Reading a minibinder interface on UDP-glycosyltransferase 83A1

The starting design is a 71-residue minibinder lying against UDP-glycosyltransferase 83A1, from flowering plants (Mesangiospermae). Its structures and all binding effects described here, however plausible, are computed predictions rather than measurements.

Target sequence: MAAPHVLALPFPAQGHVIPLMQLSHRLVEHGVEVTFVNTEANHALVLDGIHLVGVPDGLPDGDDRKDLGKLIDALSRHMPGYLEELVRRSEASGDTRISWLVADPAMGWAFEVARKLGIRVACFWIASAAFLASMFRIPQLV

Starting binder: MTKEEIKEAAKEAKKELNKIQREEYEKIKDKFSESDKELIEIMLDFADLGPIEDEEGGGYDYYPSNIFLIN

Predicted starting complex, target first:
Amino acid sequence: MAAPHVLALPFPAQGHVIPLMQLSHRLVEHGVEVTFVNTEANHALVLDGIHLVGVPDGLPDGDDRKDLGKLIDALSRHMPGYLEELVRRSEASGDTRISWLVADPAMGWAFEVARKLGIRVACFWIASAAFLASMFRIPQLV
Amino acid sequence: MTKEEIKEAAKEAKKELNKIQREEYEKIKDKFSESDKELIEIMLDFADLGPIEDEEGGGYDYYPSNIFLIN
């Protein structure tokens, strides 16, 4: 039986791509097939054994990609169709069908795409120390 | 809170979150194929590694691996 094929979808900003690429490398080491989505504006990371796919983010060349609101908006409008096409092509290619989406929650629109296509989803979340600290009640001073 | 108190609270929160995630996985584990279970368990192990080091080791302010199963 073939190992699962994961579509790995990071939020394409510094600090979010590398951790998911590290998970992807570990998955590949265990025989899991990984297609890693990278934006064409982010060309930096290539790891052996990962099927790296470049997808437009929907912003013009030269636009400020550090404006996260603008980037998030563009991704949500332009990327869903490309992702559907990637999954459908994996079904047609004779390769292992993509059966999992592993995605950053900033790419939350992708969860609906996965539901439409009938594939499983794991949310890969990068949490700040401040946010994690707020998840526990710190003992109150009496 | 001091920065030290925030970092210690974050470490404890991450440890508890990882424990909760494994407990929730065990409740639904039977719904997955053997290959899917292997995949999930690799992801949970990755989340346990926590690439954030403390300040003595030059760590980040972030925990870059929290895994949540969505169905």
């Amino acid at each position: 039986m073939a190992a699962p094929h994961v579509l790995a979808l990071p939020f394409p900003a510094q600090g979010h791509v590398i951790p998911l690429m590290q998970l992807s490398h570990r998955l590949v080491e265990h025989g899991v097939e990984v297609t890693f989505v990278n934006t064409e504006a982010n060309h930096a990371l290539v790891l052996d054994g990962i099927h790296l796919v470049g997808v437009p983010d929907g912003l013009p060349d030269g636009d400020d990609r550090k404006d996260l609101g603008k980037l998030i908006d563009a991704l949500s409008r332009h990327m869903p169709g490309y992702l559907e096409e990637l999954v459908r092509r994996s079904e047609a290619s004779g390769d292992t069908r993509i059966s999992w989406l592993v995605a950053d929650p900033a790419m939350g629109w992708a969860f609906e795409v996965a539901r439409k296509l009938g594939i499983r989803v794991a949310c890969f979340w990068i949490a700040s120390a401040a946010f994690l600290a707020s998840m526990f009640r710190i003992p109150q001073l009496v | 809170m001091t920065k030290e108190e925030i970092k210690e609270a974050a470490k404890e929160a991450k440890k508890e979150l990882n424990k909760i995630q494994r407990e929730e996985y065990e409740k639904i584990k039977d719904k997955f194929s053997e290959s899917d279970k292997e995949l999930i368990e690799i992801m949970l192990d990755f989340a346990d590694l926590g690439p954030i080091e403390d300040e003595e080791g030059g760590g980040y302010d972030y925990y870059p691996s929290n895994i949540f199963l969505i169905n």

The binder's first helix rests on the target helix carrying Ala129, Leu132 and Phe136. Its second helix sets Leu39, Ile42, Met43 and Phe46 against a largely nonpolar target surface that includes Leu23, Leu27, Trp100 and Phe124, while binder Asp36 forms a salt bridge with target Arg120. Near its C-terminus, a binder strand pairs with the target strand from Val121 to Ala127 through backbone hydrogen bonds.

Each candidate is made from, and compared with, the parent sequence, meaning the best design so far. Residues belong to the binder unless marked as the target's.

1. Imagine a candidate that differs from the parent sequence only by I67F. How would its affinity compare? Prediction: roughly unchanged. Ile67, on the strand, packs against target Phe124; the phenylalanine meets target Cys123 and Trp125 instead, and Leu17 also reaches that tryptophan. One set of nonpolar contacts seems to substitute for another, and the parent sequence is kept.

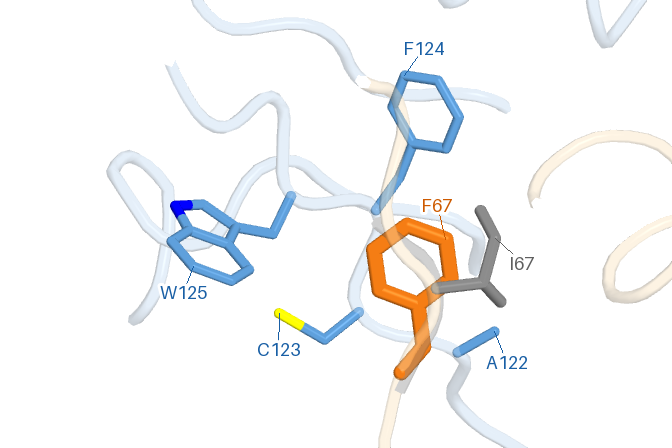
I67F beside target Cys123, Phe124 and Trp125, with the old side chain gray, the new one orange and target residues blue. Dashes in these pictures mark polar contacts in a single prediction; the text follows the consensus of the predictions, so the two can differ.

2. Does F46L/I70D weaken binding? Prediction: yes, it does. On the second helix, Leu46 keeps target Leu23 and Arg26 but loses the phenylalanine's reach to target Gln22 and Phe124. Just past the strand, Asp70 gives up isoleucine's packing on target Phe111, Val121 and Cys123, along with a backbone hydrogen bond. Either loss of nonpolar cover could be responsible, and neither mutation is kept.

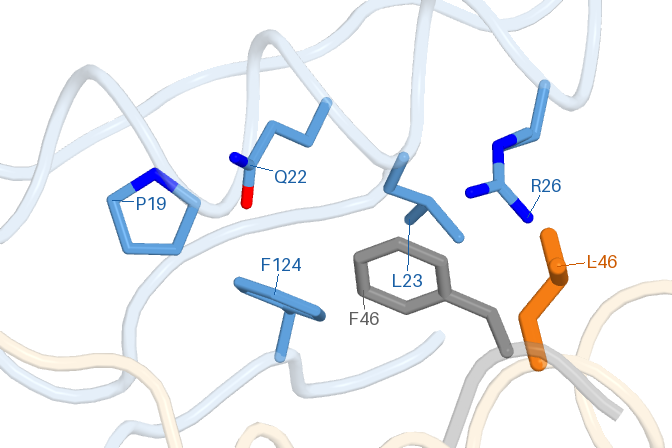
F46L among target Gln22, Leu23, Arg26 and Phe124.

3. What does Y60D do to binding? Prediction: it strengthens binding. Neither tyrosine nor aspartate at this loop position holds a steady contact with the target, but nearby Tyr62 gains a backbone hydrogen bond to target Ala129. The effect may be indirect, through how the loop settles ahead of the strand. Y60D enters the parent sequence.

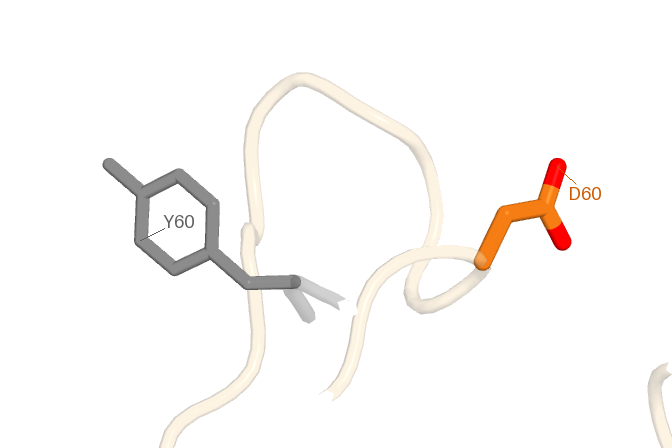
Y60D, with the old binder laid onto the new pose and no target residue close enough to draw.

4. Does M43F/F46G/L69M favour binding or disfavour it? Prediction: strongly disfavours it. Phe43 trades methionine's contact with target Leu23 for target Leu27, Trp100 and Val102, while Gly46 only grazes Leu23 of the target and loses its Gln22 and Phe124. On the strand, Met69 shifts from target Trp100 to Cys123. Removing the ring at 46 plausibly leaves a gap, though the mutations cannot be separated. All are discarded.

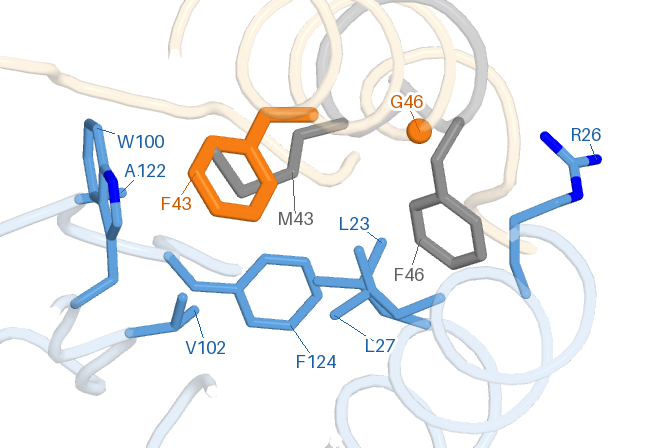
M43F and F46G with target Leu23, Leu27, Trp100, Val102 and Phe124.

5. Suppose the parent sequence acquires E16Y/L39N. How would affinity compare? Prediction: much lower. Leu39, on the second helix, nestles among target Pro4, Val6, Leu27, Val32 and Trp100; polar asparagine retains only the proline. On the first helix, Tyr16 loses glutamate's contact with target Phe136. An amide in so hydrophobic a pocket is the likelier cause, although it is not tested alone. The parent sequence stands.

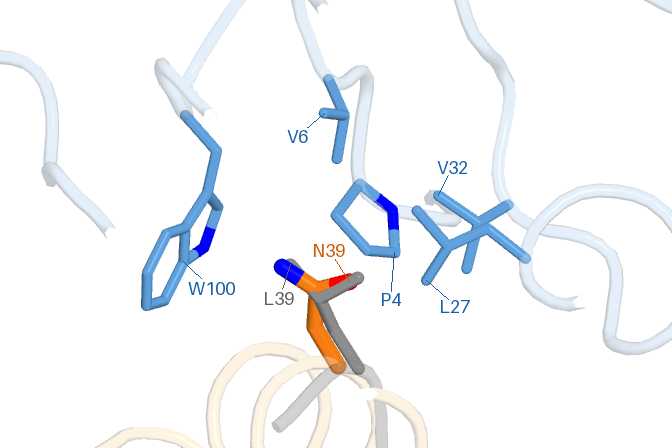
L39N with target Pro4, Val6, Leu27, Val32 and Trp100.

6. Is binding weaker with S35M/I42G? Prediction: yes. Met35, early in the second helix, extends serine's contact with target Pro4 to target Ala2 and Ala3. Gly42, however, has no side chain to replace isoleucine against target Leu27 and His30, and glycine tends to loosen helices. That may outweigh the added packing, and the pair is dropped.

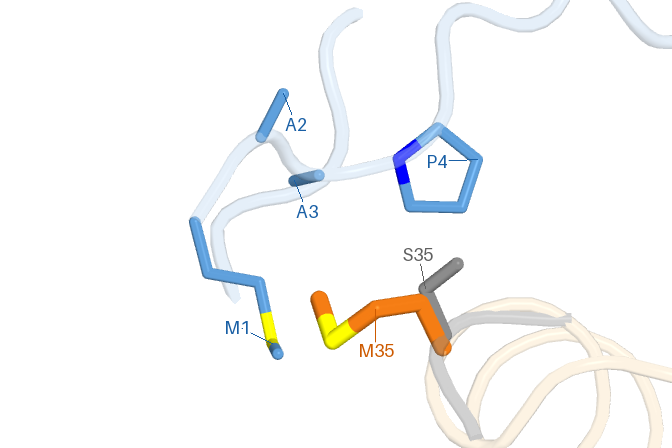
S35M near target Ala2, Ala3 and Pro4.

7. What happens to binding with F46A/L69F? Prediction: it weakens greatly. Ala46 contacts target Arg26 but leaves target Gln22, Leu23 and Phe124, and neighbouring Leu39, Ile42 and Met43 lose contacts too. Phe69 keeps target Trp100 and adds target Ala122. As in candidate 4, both positions change together, so the ring at 46 is a suspect without being the proven cause. Neither mutation stays.

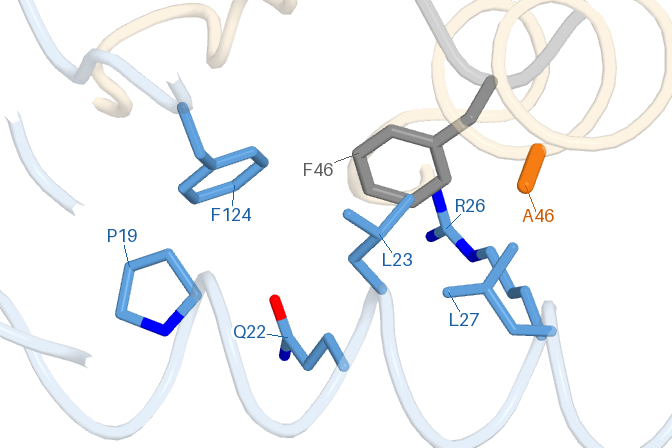
F46A with target Gln22, Leu23, Arg26 and Phe124.

8. Does E34K/L49F/N66P help binding or hinder it? Prediction: hinders it. On the second helix, Lys34 loses glutamate's faint touch on target Met1, and Phe49 sits more fully on target Arg26 than leucine does. On the strand, Asn66 hydrogen-bonds to the backbone of target Trp125 through both its own backbone and its side chain. Proline can donate neither bond and merely brushes target Cys123, which probably explains the result. The candidate is set aside.

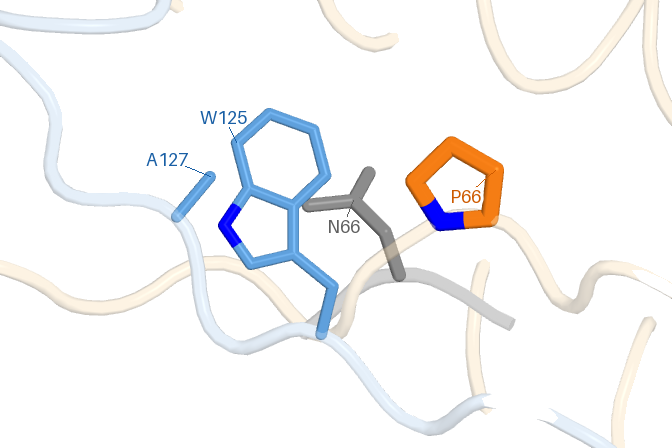
N66P beside target Trp125 and Ala127.

9. Picture the parent sequence with only I40N/N71D added. Where would its affinity lie? Prediction: lower. Asn40, on the second helix, still touches target Trp100, but an amide is probably a poorer partner for that ring than isoleucine. At the C-terminus, Asp71 loses asparagine's hydrogen bond to the backbone of target Ile119. Either could matter, and neither is retained.

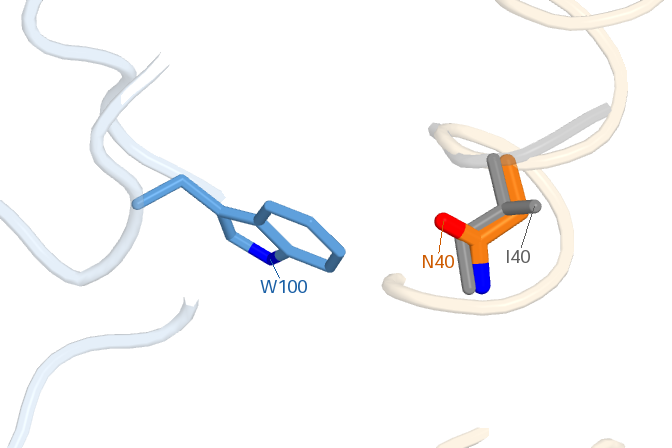
I40N against target Trp100.

10. Does N66Q weaken binding? Prediction: it does. Glutamine offers the same amide one carbon farther out, yet the hydrogen bonds and packing with target Trp125 disappear, leaving glancing contact with target Cys123 and Phe124. This single mutation suggests that the site depends on asparagine's exact reach, consistent with candidate 8. Asn66 stays.

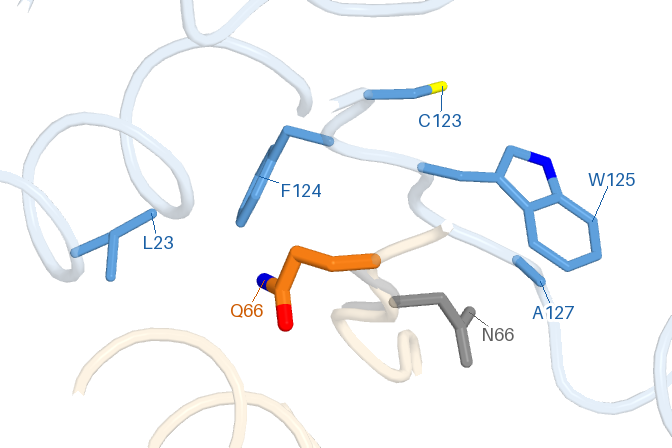
N66Q alongside target Cys123, Phe124 and Trp125.

11. What does E16W/L17F/Y63A do to binding? Prediction: it weakens binding. On the first helix, Trp16 keeps glutamate's contact with target Phe136, and Phe17 exchanges target Met135 for target Trp125 and Leu132. At the start of the strand, Ala63 touches target Ala127 and Ser128 but loses tyrosine's packing on target Ile126, and Tyr62 lets go of target Ala129. The strand may suffer more than the helix gains. The parent sequence is unchanged.

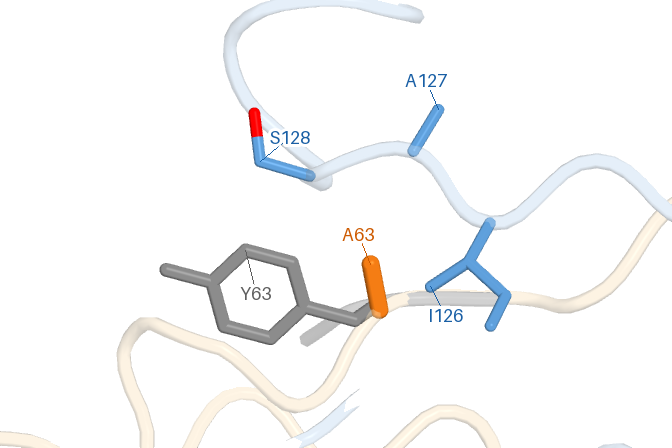
Y63A with target Ile126, Ala127 and Ser128.

12. Does Y63I favour binding or disfavour it? Prediction: disfavours it. Where tyrosine packs on target Ile126 and Ser128, isoleucine only skims target Ile126 and Ala127, and Tyr62 again loses its hydrogen bond. Taken with the alanine variant, this suggests that the position needs the reach of a ring as well as nonpolar character. Tyr63 remains.

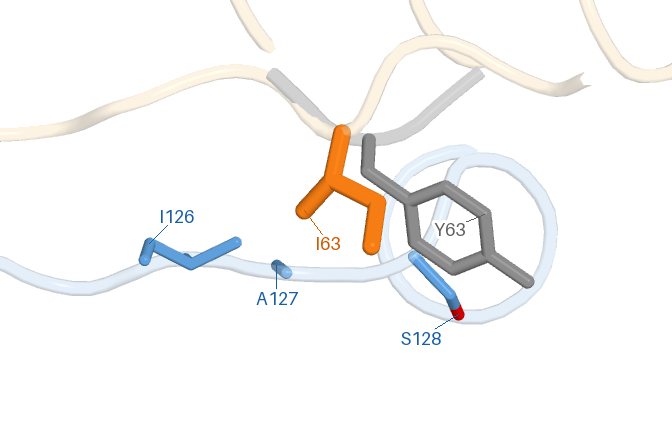
Y63I with target Ile126, Ala127 and Ser128.

13. Consider a candidate differing only by F68Y. How would its affinity compare? Prediction: lower than the parent's. Tyr68 preserves the strand's backbone hydrogen bond with target Cys123 but loses phenylalanine's packing on target Trp125. The added hydroxyl may be awkward to accommodate in these nonpolar surroundings. Phe68 is retained.

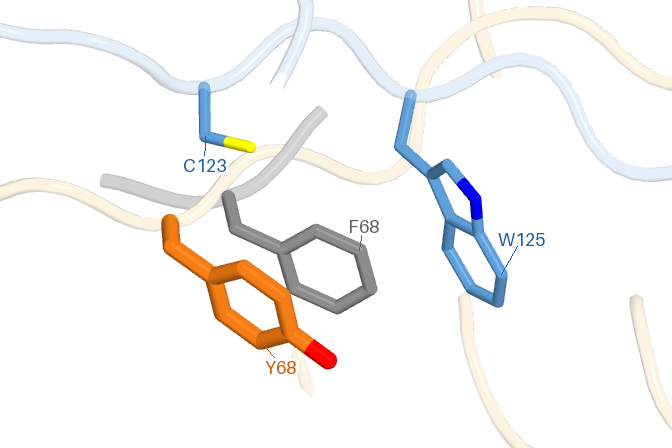
F68Y near target Cys123 and Trp125.

14. Does P64V/S65P weaken binding? Prediction: no, it strengthens it. Val64 keeps proline's backbone hydrogen bond with target Ala127 and its contact with target Leu132, and adds packing on target Ala127 and Ala129. Pro65 rests on target Phe124 as serine does. Elsewhere, Leu17 gains target Leu132 and Met43 gains target Val102. Valine suits strands and proline may stiffen this segment, but the credit cannot be divided. Both join the parent sequence.

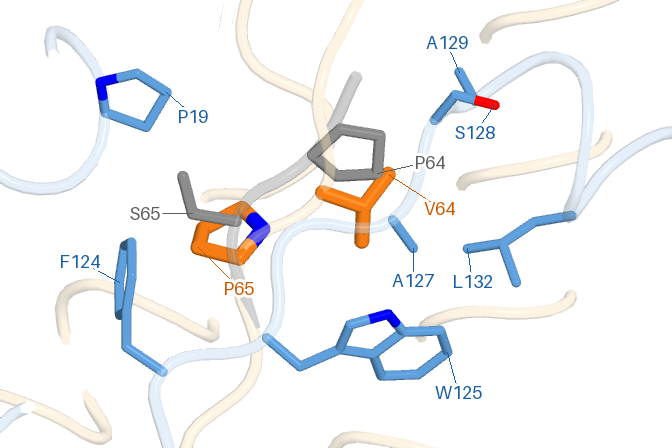
P64V and S65P with target Phe124, Ala127, Ala129 and Leu132.

15. What is the effect of S35E on binding? Prediction: it weakens binding. Glutamate touches target Met1 and Pro4 just as serine does, so local contacts offer little explanation. Farther away, the newly gained contacts of Leu17 and Met43 vanish, perhaps because a larger residue here nudges the binder's seating. Ser35 is kept.

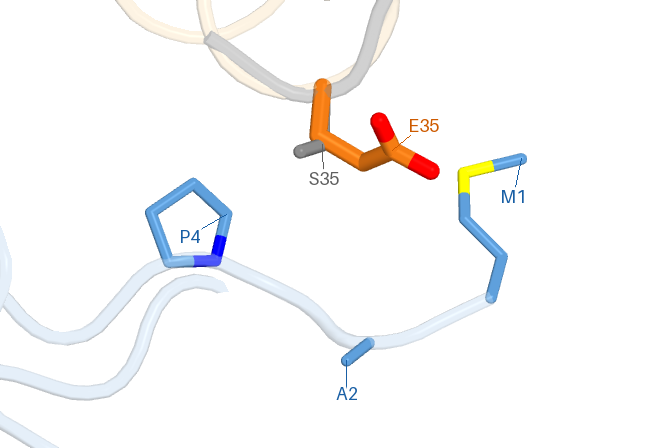
S35E near target Met1, Ala2 and Pro4.

16. Is A13E/I42M/I67R favourable or unfavourable for binding? Prediction: strongly unfavourable. Glu13, on the first helix, puts a charge where alanine meets target Leu132 and Phe136. Met42 keeps isoleucine's contacts and adds target Val32. Arg67 makes a backbone hydrogen bond with target Cys123 but gives up packing on target Phe124. Charges at nonpolar sites are the likely trouble, though neither is isolated. None of these mutations is kept.

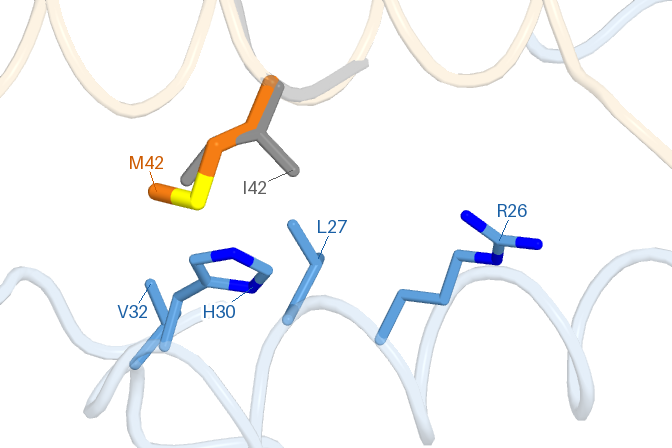
I42M among target Leu27, His30 and Val32.

17. Imagine the parent sequence altered only by K7L/A13V/G58N. How would affinity compare? Prediction: higher. Position 7 on the first helix and position 58 in the loop have no steady target contact before or after. Val13 meets target Leu132 and Phe136 as alanine does, perhaps filling the space better, while Tyr62 loses its hydrogen bond to target Ala129. The contacts do not single out a cause. All three mutations are carried forward.

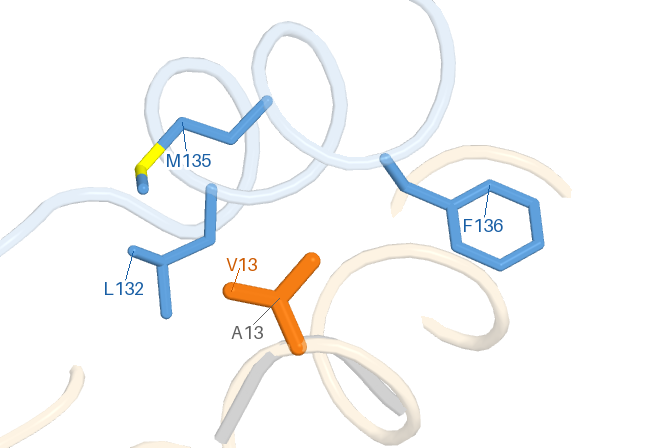
A13V against target Leu132, Met135 and Phe136.

The best design overall is candidate 17, which carries K7L/A13V/G58N/Y60D/P64V/S65P. It is predicted to bind far better than the starting design, and its modelled interface is a confident one.

Final binder: MTKEEILEAAKEVKKELNKIQREEYEKIKDKFSESDKELIEIMLDFADLGPIEDEEGNGDDYYVPNIFLIN

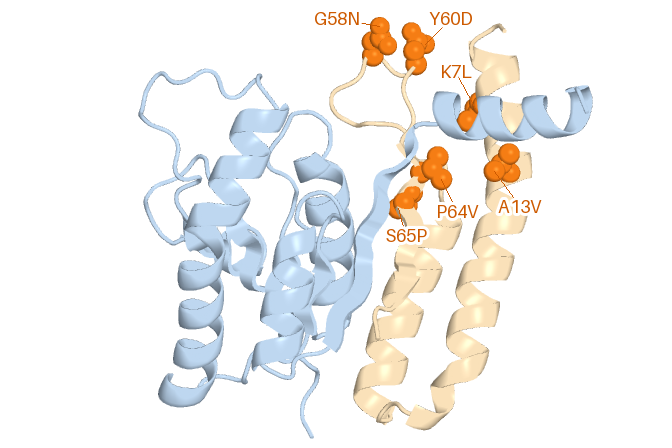
The final complex, with the target pale blue, the binder pale orange and side chains that differ from the start as orange spheres.

What does this target want from a binder? Along the second helix, the predictions favour hydrophobic side chains: Leu39 in the pocket lined by target Val6, Leu27 and Trp100, Ile40, Ile42 and Met43 nearby, and aromatic Phe46 spanning target Leu23 and Phe124. Much of this evidence comes from combined mutations. Serine is favoured over glutamate at 35, and Asp36 keeps its salt bridge to target Arg120, though it is never varied.

Along the strand, they favour unbroken backbone pairing, with single mutations supporting Tyr63, Asn66 and Phe68. Val64 and Pro65 do well together, position 67 accepts isoleucine or phenylalanine, and Ile70 covers target Val121 and Cys123. On the first helix, a small nonpolar residue such as Val13 appears to suit target Leu132 and Phe136. In the loop, aspartate is favoured over tyrosine at 60 despite making no steady contact.

The predictions argue against shrinking the second helix's hydrophobic side chains, placing polar or charged groups on nonpolar patches, and replacing Asn66, even with so close a relative as glutamine.